Engineering an antibody Fv against a HicB family antitoxin

The starting design was an antibody Fv modelled against the HicB family antitoxin of a toxin-antitoxin system, lying across a helix and the neighbouring strands. All structures and binding effects described here were computed, not measured in a laboratory.

Target sequence: MNKTTTNTLNTMMVAGQLATIAYIPEMGMFRGKFLGLSGYCDFMSDSIKGLKKEGEISLSGYLTDCEEQNIAPFVTTEKVKTFTLRYPESLGERLAGAASERQVSVNAFILETLNERMKRA

Starting design: VH: EVQLVQSGAEVKKPGESLKISCKGSGYTFSKSNLGWVRQMPGKGLEWMGIIHLSHSVTRYSPSFQGQVTISADKSISTAYLQWSSLKASDTAMYYCARLQYLPGSEPAIPYWGQGTLVTVSS VL: QSVLTQPPSVSGAPGQRVTISCTGSSSNIGAGINVHWYQQLPGTAPKLLIYGNNKRPSGVPDRFSGSKSGTSASLAITGLQSEDEADYYCQSYDLNPRAIVFGGGTKLTVL

Predicted starting complex, target first:
């Protein structure tokens, strides 16, 4: 076993908050996106050193503005619940086929479907 | 209550210097993001630049880099826009604008000063 | 030159629906950056009308709405009233160069 699961995202710490980093080749720029914020607080620079500074400026403004508006600046992690679903065998076969076609798990396909229906509730 | 109050109208001649002001109240000025917008007579809005007061960092739109100076005095909650040598083409309305992060969005400008009319004529 | 393009003018009769377009590029709206809209009544400072593409600040009537798709955004005004006669500006953030950008403005005339 390798001693690491390679992180699929490039990340950095900015003022105690974790952010992802992406390079945008057509602009020659790095874009940072904070994780776990309830709002939009992205930042950009043409260097990694500059990106950290831009992130500090962006996060400071975001937190200040949230405080003034009485807005919670961080998302709340939801607890995961489990229940048993009973369904006809033929529906299970259709679910498996649909999930396979989309290259996702049956659980992921069901969640997508439920979330879409709840947008209309 | 958030307010941005700008200095009064100015009538100047080409070559003169000028410094106009924007005083913020009703919020934490020293941690805010405040910018300037130009509107030439009969024309649209043009972004000039911003000062991030928490870090005392300024950024200018390319068209205005080297043309004006944005600064602030946190002790009196006042931002400034300054020219060292005015031109007739500087005749315009100038607004200060407070950027604010709003729910689910990049910063917008919910607060504007009343504007300062600058007239530069020979 | 990463300017958001708006029609110079639009017109409509009272009670009608009008739309104002705002066309950007891959360095602003097309990069997934949101659009804000401002109303400027004659002789006054601009007022935030729509933020985050489609959100209304408190006090803005629901007959004003916004949307974004691809590299473009749109402001819709239904139930047009004479007091809607104003200049309307879209605004976004351009990633190259990094700056706030405004559209050229659209004069709305109520016939």
């Amino acid at each position: 076993m390798n001693k690491t699961t390679t992180n699929t995202l490039n990340t950095m710490m900015v003022a105690g908050q974790l952010a992802t980093i992406a390079y945008i080749p057509e602009m020659g720029m790095f874009r940072g996106k904070f994780l776990g914020l309830s709002g939009y607080c992205d930042f950009m620079s043409d260097s990694i050193k500059g990106l950290k500074k831009e992130g500090e400026i962006s996060l400071s403004g975001y937190l200040t503005d949230c405080e003034e508006q009485n807005i919670a600046p961080f998302v709340t992690t939801e607890k995961v619940k489990t229940f048993t679903l009973r369904y006809p065998e033929s529906l299970g076969e259709r679910l498996a086929g649909a999930a396979s076609e989309r290259q996702v798990s049956v659980n992921a396909f069901i969640l997508e479907t439920l979330n879409e229906r709840m947008k209309r509730a | 209550e958030v307010q941005l109050v700008q200095s009064g109208a100015e009538v100047k001649k080409p070559g003169e210097s000028l410094k106009i002001s924007c005083k913020g109240s009703g919020y934490t000025f020293s941690k805010s993001n405040l910018g300037w917008v130009r509107q030439m007579p009969g024309k649209g809005l043009e972004w000039m630049g911003i000062i991030h007061l928490s870090h005392s960092v300024t950024r200018y739109s390319p068209s205005f880099q080297g043309q004006v100076t944005i600064s602030a005095d946190k002790s009196i909650s006042t931002a400034y826009l300054q020219w060292s040598s005015l031109k007739a083409s500087d005749t315009a309305m100038y607004y200060c604008a407070r950027l604010q992060y709003l729910p689910g969005s990049e910063p917008a400008i919910p607060y504007w000063g009343q504007g300062t009319l600058v007239t530069v004529s020979s | 030159q990463s300017v958001l393009t708006q029609p110079p003018s639009v017109s409509g009769a009272p009670g009608q629906r009008v739309t104002i377009s705002c066309t950007g590029s891959s360095s602003n709206i097309g990069a997934g950056i949101n659009v804000h809209w401002y109303q400027q009544l004659p002789g006054t400072a601009p007022k935030l009308l729509i933020y985050g593409n489609n959100k209304r600040p408190s006090g803005v009537p629901d007959r004003f709405s916004g949307s974004k798709s691809g590299t473009s955004a749109s402001l819709a005004i239904t139930g047009l009233q004479s007091e809607d006669e104003a200049d309307y500006y879209c605004q976004s953030y351009d990633l190259n160069p990094r700056a706030i950008v405004f559209g050229g403005g659209t004069k709305l005339t109520v016939l």

Numbering runs sequentially along each chain. Binder residues are marked VH or VL, and unmarked residues belong to the target.

VH covered the helix. VH His52, VH His55 and VH Val57 surrounded Ile57, while VH Tyr101 lay against Gly61, Tyr62 and Asp65. Salt bridges joined VH Arg59 to Glu54, and VH Arg98 to Asp65 and Glu68. VL Leu95 rested on Met27 and Met44. This design was the first reference, the best design so far, to which each round's mutations were added.

1. The predicted outcome of VH N33H + VH E106I was a loss of binding. VH His33 fitted more closely against Gly61 than the asparagine had, but VH Ile106 gave up most of the glutamate's contact with Tyr40. That loss may have outweighed the new packing, and the reference stood.

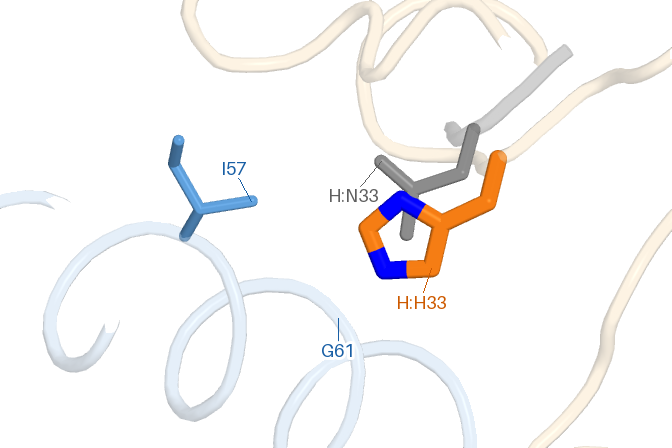
VH N33H beside Ile57 and Gly61, with the old side chain gray, the new one orange and target residues blue. Here and below, any dashes link polar atoms that lie close in one sampled model; the text counts only contacts that most of the models share.

2. In comparison to the reference, the binder carrying VH R59W + VH L99H showed a loss of predicted affinity. Tryptophan, being uncharged, could not replace the salt bridge from VH Arg59 to Glu54 and found no lasting partner. VH His99 only grazed Asp65, as the leucine had, and VH Gln100 lost its packing against Gln69. Neither mutation was kept.

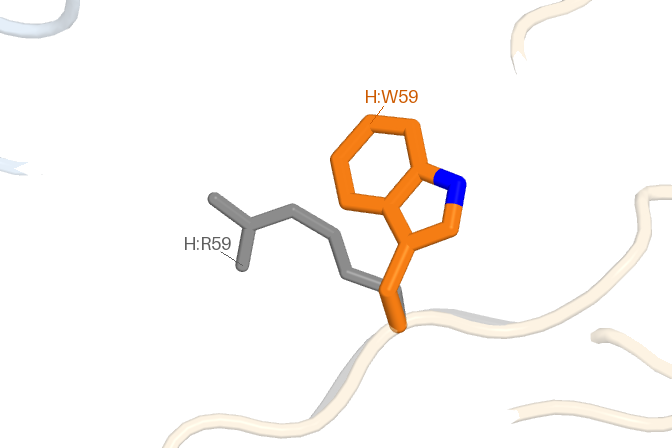
VH R59W, with the old binder laid onto the new pose and no target residue near enough to draw.

3. Introduced into the reference, VH S54L + VH R98Q produced a large loss in predicted binding and was discarded. The variant could not be placed reliably on the target. VH Ser54 had only brushed Ser60, so removing the charge that paired VH Arg98 with Asp65 and Glu68 seemed the likelier cause.

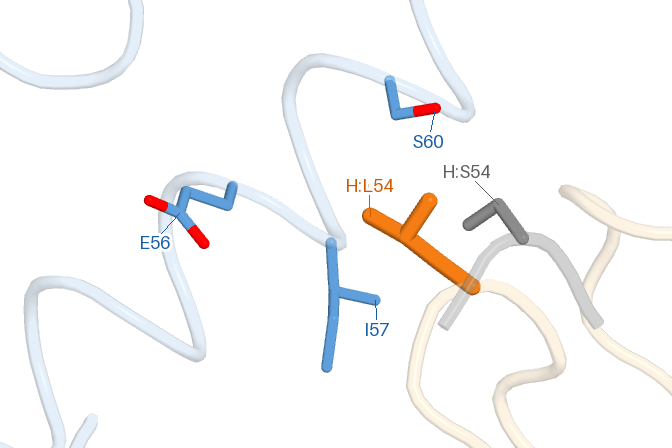
VH S54L with target residues Glu56, Ile57 and Ser60.

4. The computed outcome of VH V57I + VH R98I was a loss of binding. VH Ile57 met the target's Ile57 as the valine had, but VH Ile98 left the arginine's salt bridges unreplaced. New contacts elsewhere, including a hydrogen bond from VH Thr28 to Glu68, apparently did not compensate, and the reference remained.

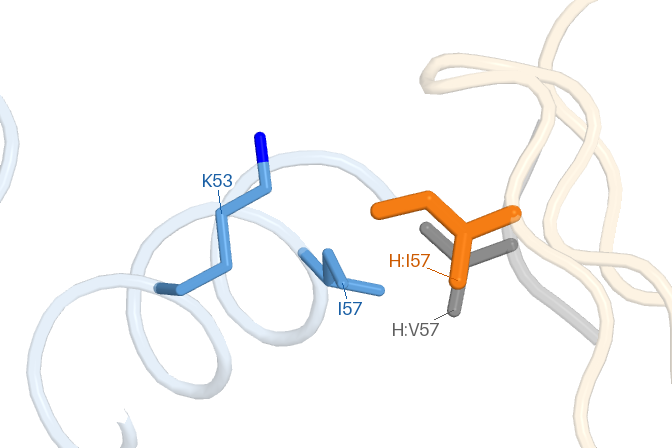
VH V57I with target residues Lys53 and Ile57.

5. Compared with the reference, the binder carrying VH L102Q + VL R98M showed no real change in predicted affinity. VH Gln102 lost a faint contact with Gln69. VL Arg98 had touched Met29, hydrogen-bonded to the Met44 backbone and paired with Glu54, whereas its replacement only skimmed Met44. Those interactions therefore seemed dispensable here, although the mutations were not adopted.

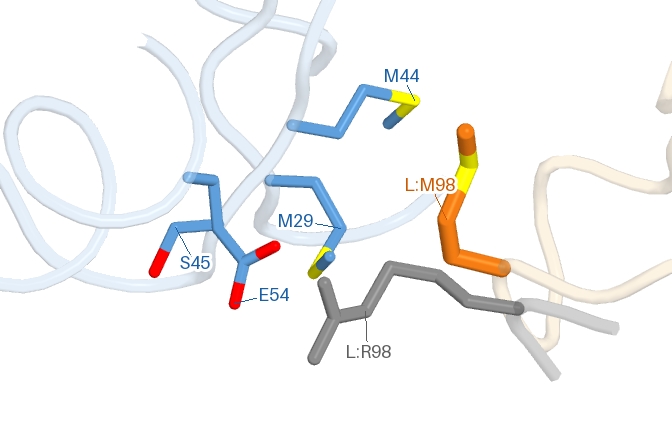
VL R98M with target residues Met29, Met44, Ser45 and Glu54.

6. Added to the reference, VH H55R + VH R98H produced a large loss in modelled binding and was dropped. No dependable complex emerged. The mutations removed a ring from beside Ile57 and put a shorter, mostly neutral histidine where arginine had reached Asp65 and Glu68; either could have done the damage.

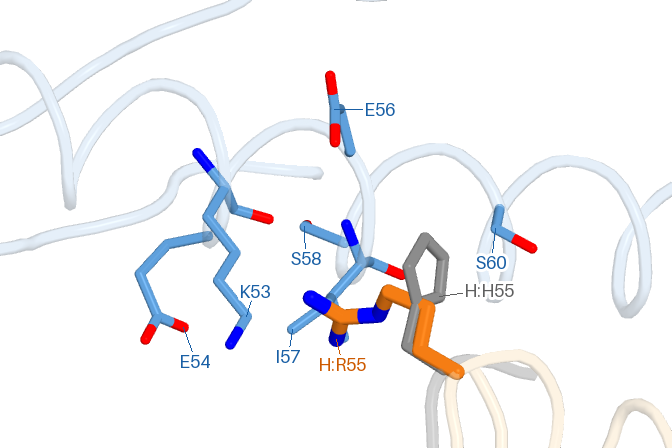
VH H55R, with the variant laid onto the earlier pose beside Lys53, Glu54, Glu56, Ile57, Ser58 and Ser60.

7. The predicted outcome of VH L102T + VH E106K was a large loss of binding, leaving the reference unchanged. VH Leu102 had lightly touched Gln69, and VH Glu106 had rested on Tyr40. Charge reversal or the β-branched threonine may have disturbed CDR-H3, but the variant's placement was too uncertain to tell.

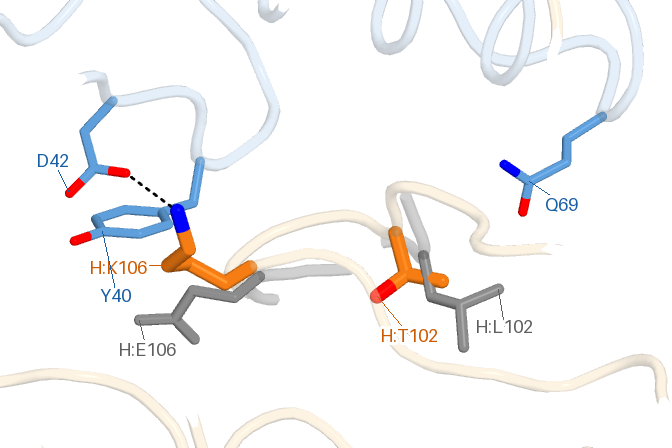
VH E106K and VH L102T with target residues Tyr40, Asp42 and Gln69.

8. Relative to the reference, the binder carrying VH Y27H + VH Q100H showed a loss of predicted affinity. VH His27 lost the tyrosine's slight contact with Glu68. VH His100 preserved the glutamine's packing and added hydrogen bonds to Glu68 and Gln69, while VH Thr28 also gained contacts. This richer interface did not explain the result, and the pair was set aside.

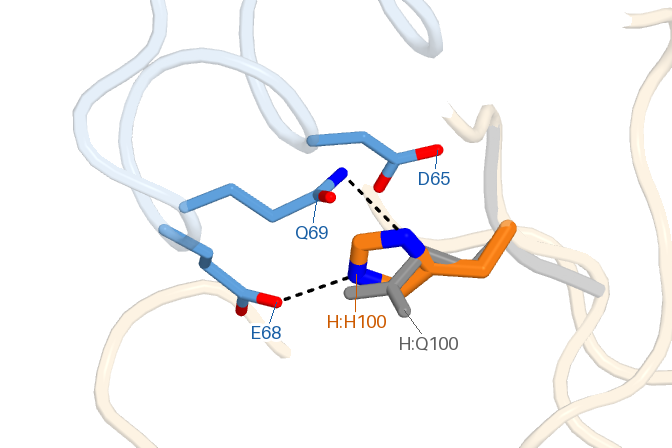
VH Q100H with target residues Asp65, Glu68 and Gln69.

9. Introduced into the reference, VH Y101H + VL L95F produced a gain in predicted binding. VH His101 kept the tyrosine's seat on the helix, exchanging a hydrogen bond to Ser58 for one to Asp65. VL Phe95 retained Met27 and Met44 and also reached Ile24 and Arg31, suggesting that its broad ring suited this largely nonpolar patch. Although VL Arg98 lost its polar contacts, the variant became the reference.

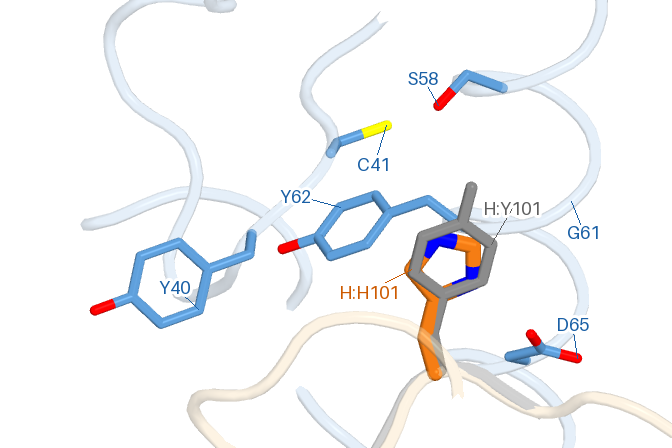
VH Y101H with target residues Tyr40, Cys41, Ser58, Gly61, Tyr62 and Asp65.

10. The computed outcome of VH Q100D + VL S26T was a large loss of binding, and neither was retained. The variant had no trustworthy binding geometry. VL Ser26 had scarcely reached Met27, whereas VH Gln100 had lain against Asp65 and hydrogen-bonded to Glu68. An aspartate there would probably be repelled by both acids.

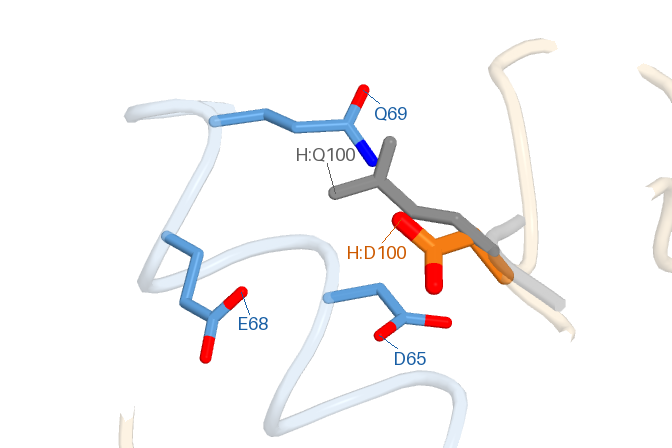
VH Q100D with target residues Asp65, Glu68 and Gln69.

11. In comparison to the reference, the binder carrying VH L99I + VH S105K showed a loss of modelled affinity. Before and after, these positions made only marginal contact with Asp65 and Tyr40, respectively. The effect may have been indirect: VH Pro107 gained packing against Tyr40, but VL Ser27 loosened from Met27 and VL Phe95 from Ile24. The reference stood.

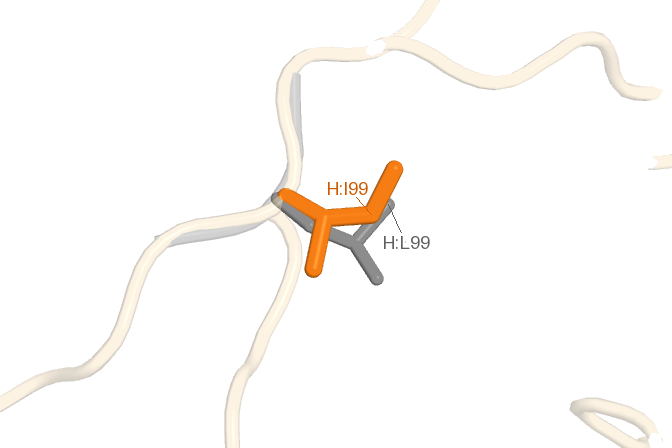
VH L99I, with the old binder laid onto the new pose and no target residue within drawing range.

12. Placed in the reference, VH L102N + VL S27T produced a loss in predicted binding and was not kept. VH Asn102 stayed peripheral, like the leucine, and VL Thr27 met Met27 less closely than the serine had. VL Phe95 lost Ile24 and Arg31, and VH Gln100 its hydrogen bond to Glu68, so a looser fit was a plausible cause.

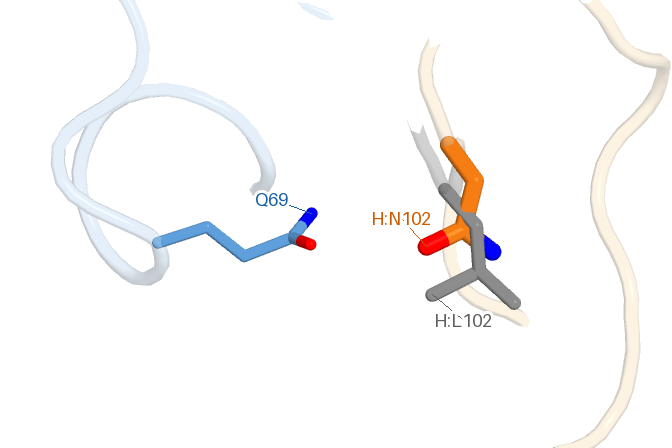
VH L102N with target residue Gln69.

13. The predicted outcome of VH E106Q + VL G32D was a gain in binding. VH Glu106 had by now only grazed Tyr40; glutamine settled against that ring and hydrogen-bonded to Asp42, a natural partner for an amide but not for another acid. Where glycine had made no stable contact, VL Asp32 formed a salt bridge with Lys33, a hydrogen bond to Tyr40 and a backbone hydrogen bond with Arg31. Both were carried forward, their separate contributions unknown.

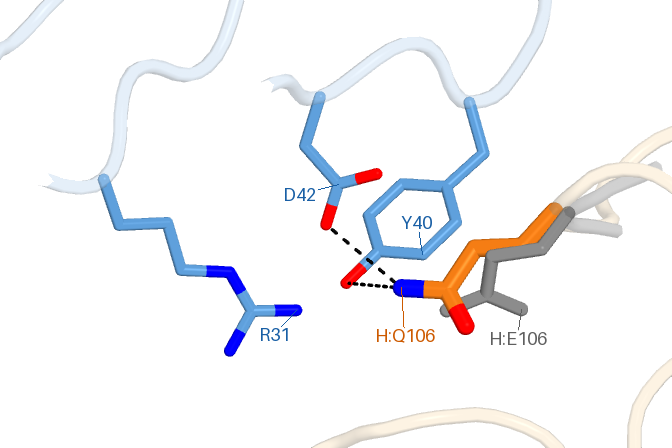
VH E106Q with target residues Arg31, Tyr40 and Asp42.

14. Compared with the reference, the binder carrying VL Y93R + VL R98Y showed essentially no change in computed affinity. VL Arg93 traded the tyrosine's packing against Met44 for a salt bridge with Asp42, while VL Tyr98 kept the contact with Met29 and took up Met44. The exchanges may have balanced, and the reference was retained.

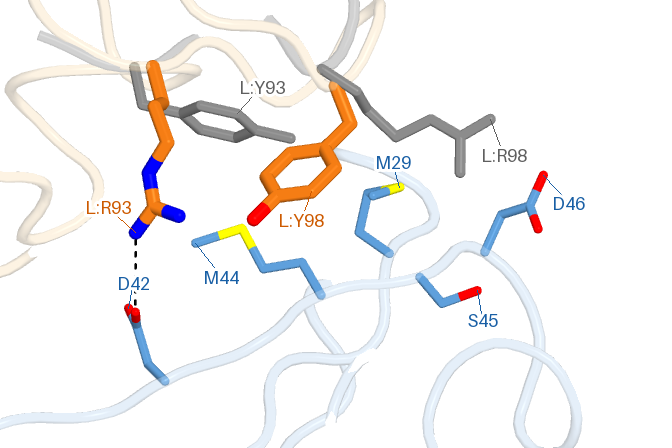
VL R98Y and VL Y93R with target residues Met29, Asp42, Met44, Ser45 and Asp46.

15. Introduced into the reference, VH Q100H + VH S105K produced a large loss in predicted binding. VH His100 kept the contact with Asp65 and again hydrogen-bonded to Glu68 and Gln69, and VH Lys105, like the serine, hardly reached Tyr40. The contacts offered no explanation, though each mutation had already appeared in a losing pair. Both were discarded.

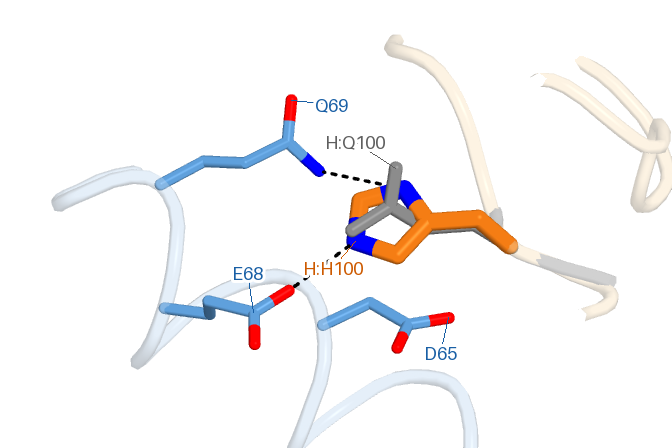
VH Q100H beside target residues Asp65, Glu68 and Gln69.

16. The modelled outcome of VH H101Y + VL F95L, which reversed round 9, was no real change in binding. VH Tyr101 gave up the histidine's hydrogen bond to Asp65, recovered the one to Ser58 and touched Cys41, while VL Leu95 lost Ile24 and Arg31. The earlier advantage thus seemed to depend on the surrounding sequence. The reference kept VH His101 and VL Phe95.

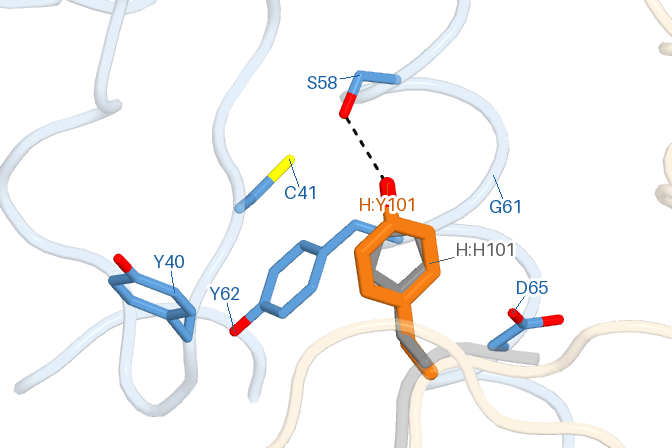
VH H101Y with target residues Tyr40, Cys41, Ser58, Gly61, Tyr62 and Asp65.

17. Relative to the reference, the binder carrying VH Y27R + VL Y93R showed a gain in predicted affinity. VH Tyr27 had only brushed Glu68, whereas the long arginine hydrogen-bonded to Asn70 and the Glu67 backbone at the helix's end. VL Arg93 again left Met44 for Asp42, despite the like charge of Arg31 nearby. VH Arg98 lost its salt bridges, but VH Val2 and VH Thr28 gained packing along the helix. Round 14 hinted that VH Y27R mattered more, without isolating it. Both were kept.

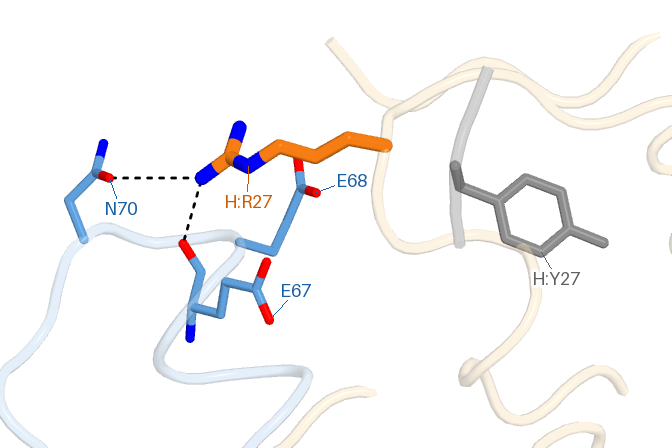
VH Y27R with target residues Glu67, Glu68 and Asn70.

The round 17 design was the best overall, with a confidently modelled interface and far better predicted binding than the start. It carried VH Y27R + Y101H + E106Q and VL G32D + Y93R + L95F.

Final design: VH: EVQLVQSGAEVKKPGESLKISCKGSGRTFSKSNLGWVRQMPGKGLEWMGIIHLSHSVTRYSPSFQGQVTISADKSISTAYLQWSSLKASDTAMYYCARLQHLPGSQPAIPYWGQGTLVTVSS VL: QSVLTQPPSVSGAPGQRVTISCTGSSSNIGADINVHWYQQLPGTAPKLLIYGNNKRPSGVPDRFSGSKSGTSASLAITGLQSEDEADYYCQSRDFNPRAIVFGGGTKLTVL

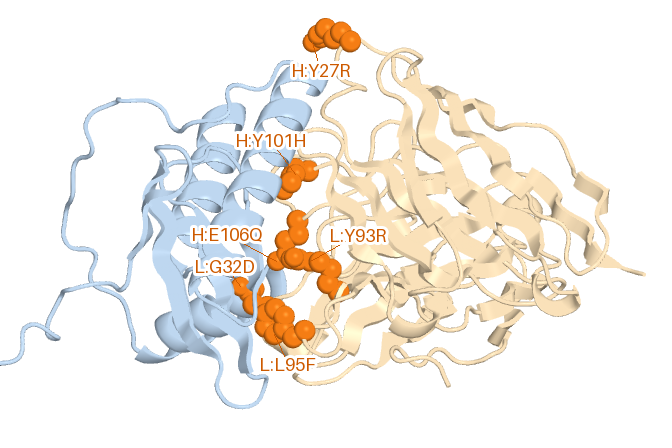
The whole final complex, with the target pale blue, the binder pale orange and side chains that differ from the start as orange spheres.

Because mutations came in pairs, preferences at single positions remained inferences. Along the acidic helix, the predictions favored arginine at VH 27 and VH 59, glutamine at VH 100 and histidine or tyrosine at VH 101, with VH His52, VH His55 and VH Val57 enclosing Ile57. Across the strands, they favored a neutral amide at VH 106 beside Tyr40, an acid at VL 32 facing Lys33, and phenylalanine or leucine at VL 95 over Met27 and Met44. Arginine at VL 93 was accommodated opposite Asp42, and VL 98 tolerated change.

The predictions disfavored variants with aspartate or histidine at VH 100, lysine at VH 105, or isoleucine or lysine at VH 106. They also disfavored every variant replacing VH Arg98, even though its salt bridges were absent from the final model. Overall, they favored preserving the packing on the helix while matching the target's local charges, and extra hydrogen bonds alone did not assure a gain.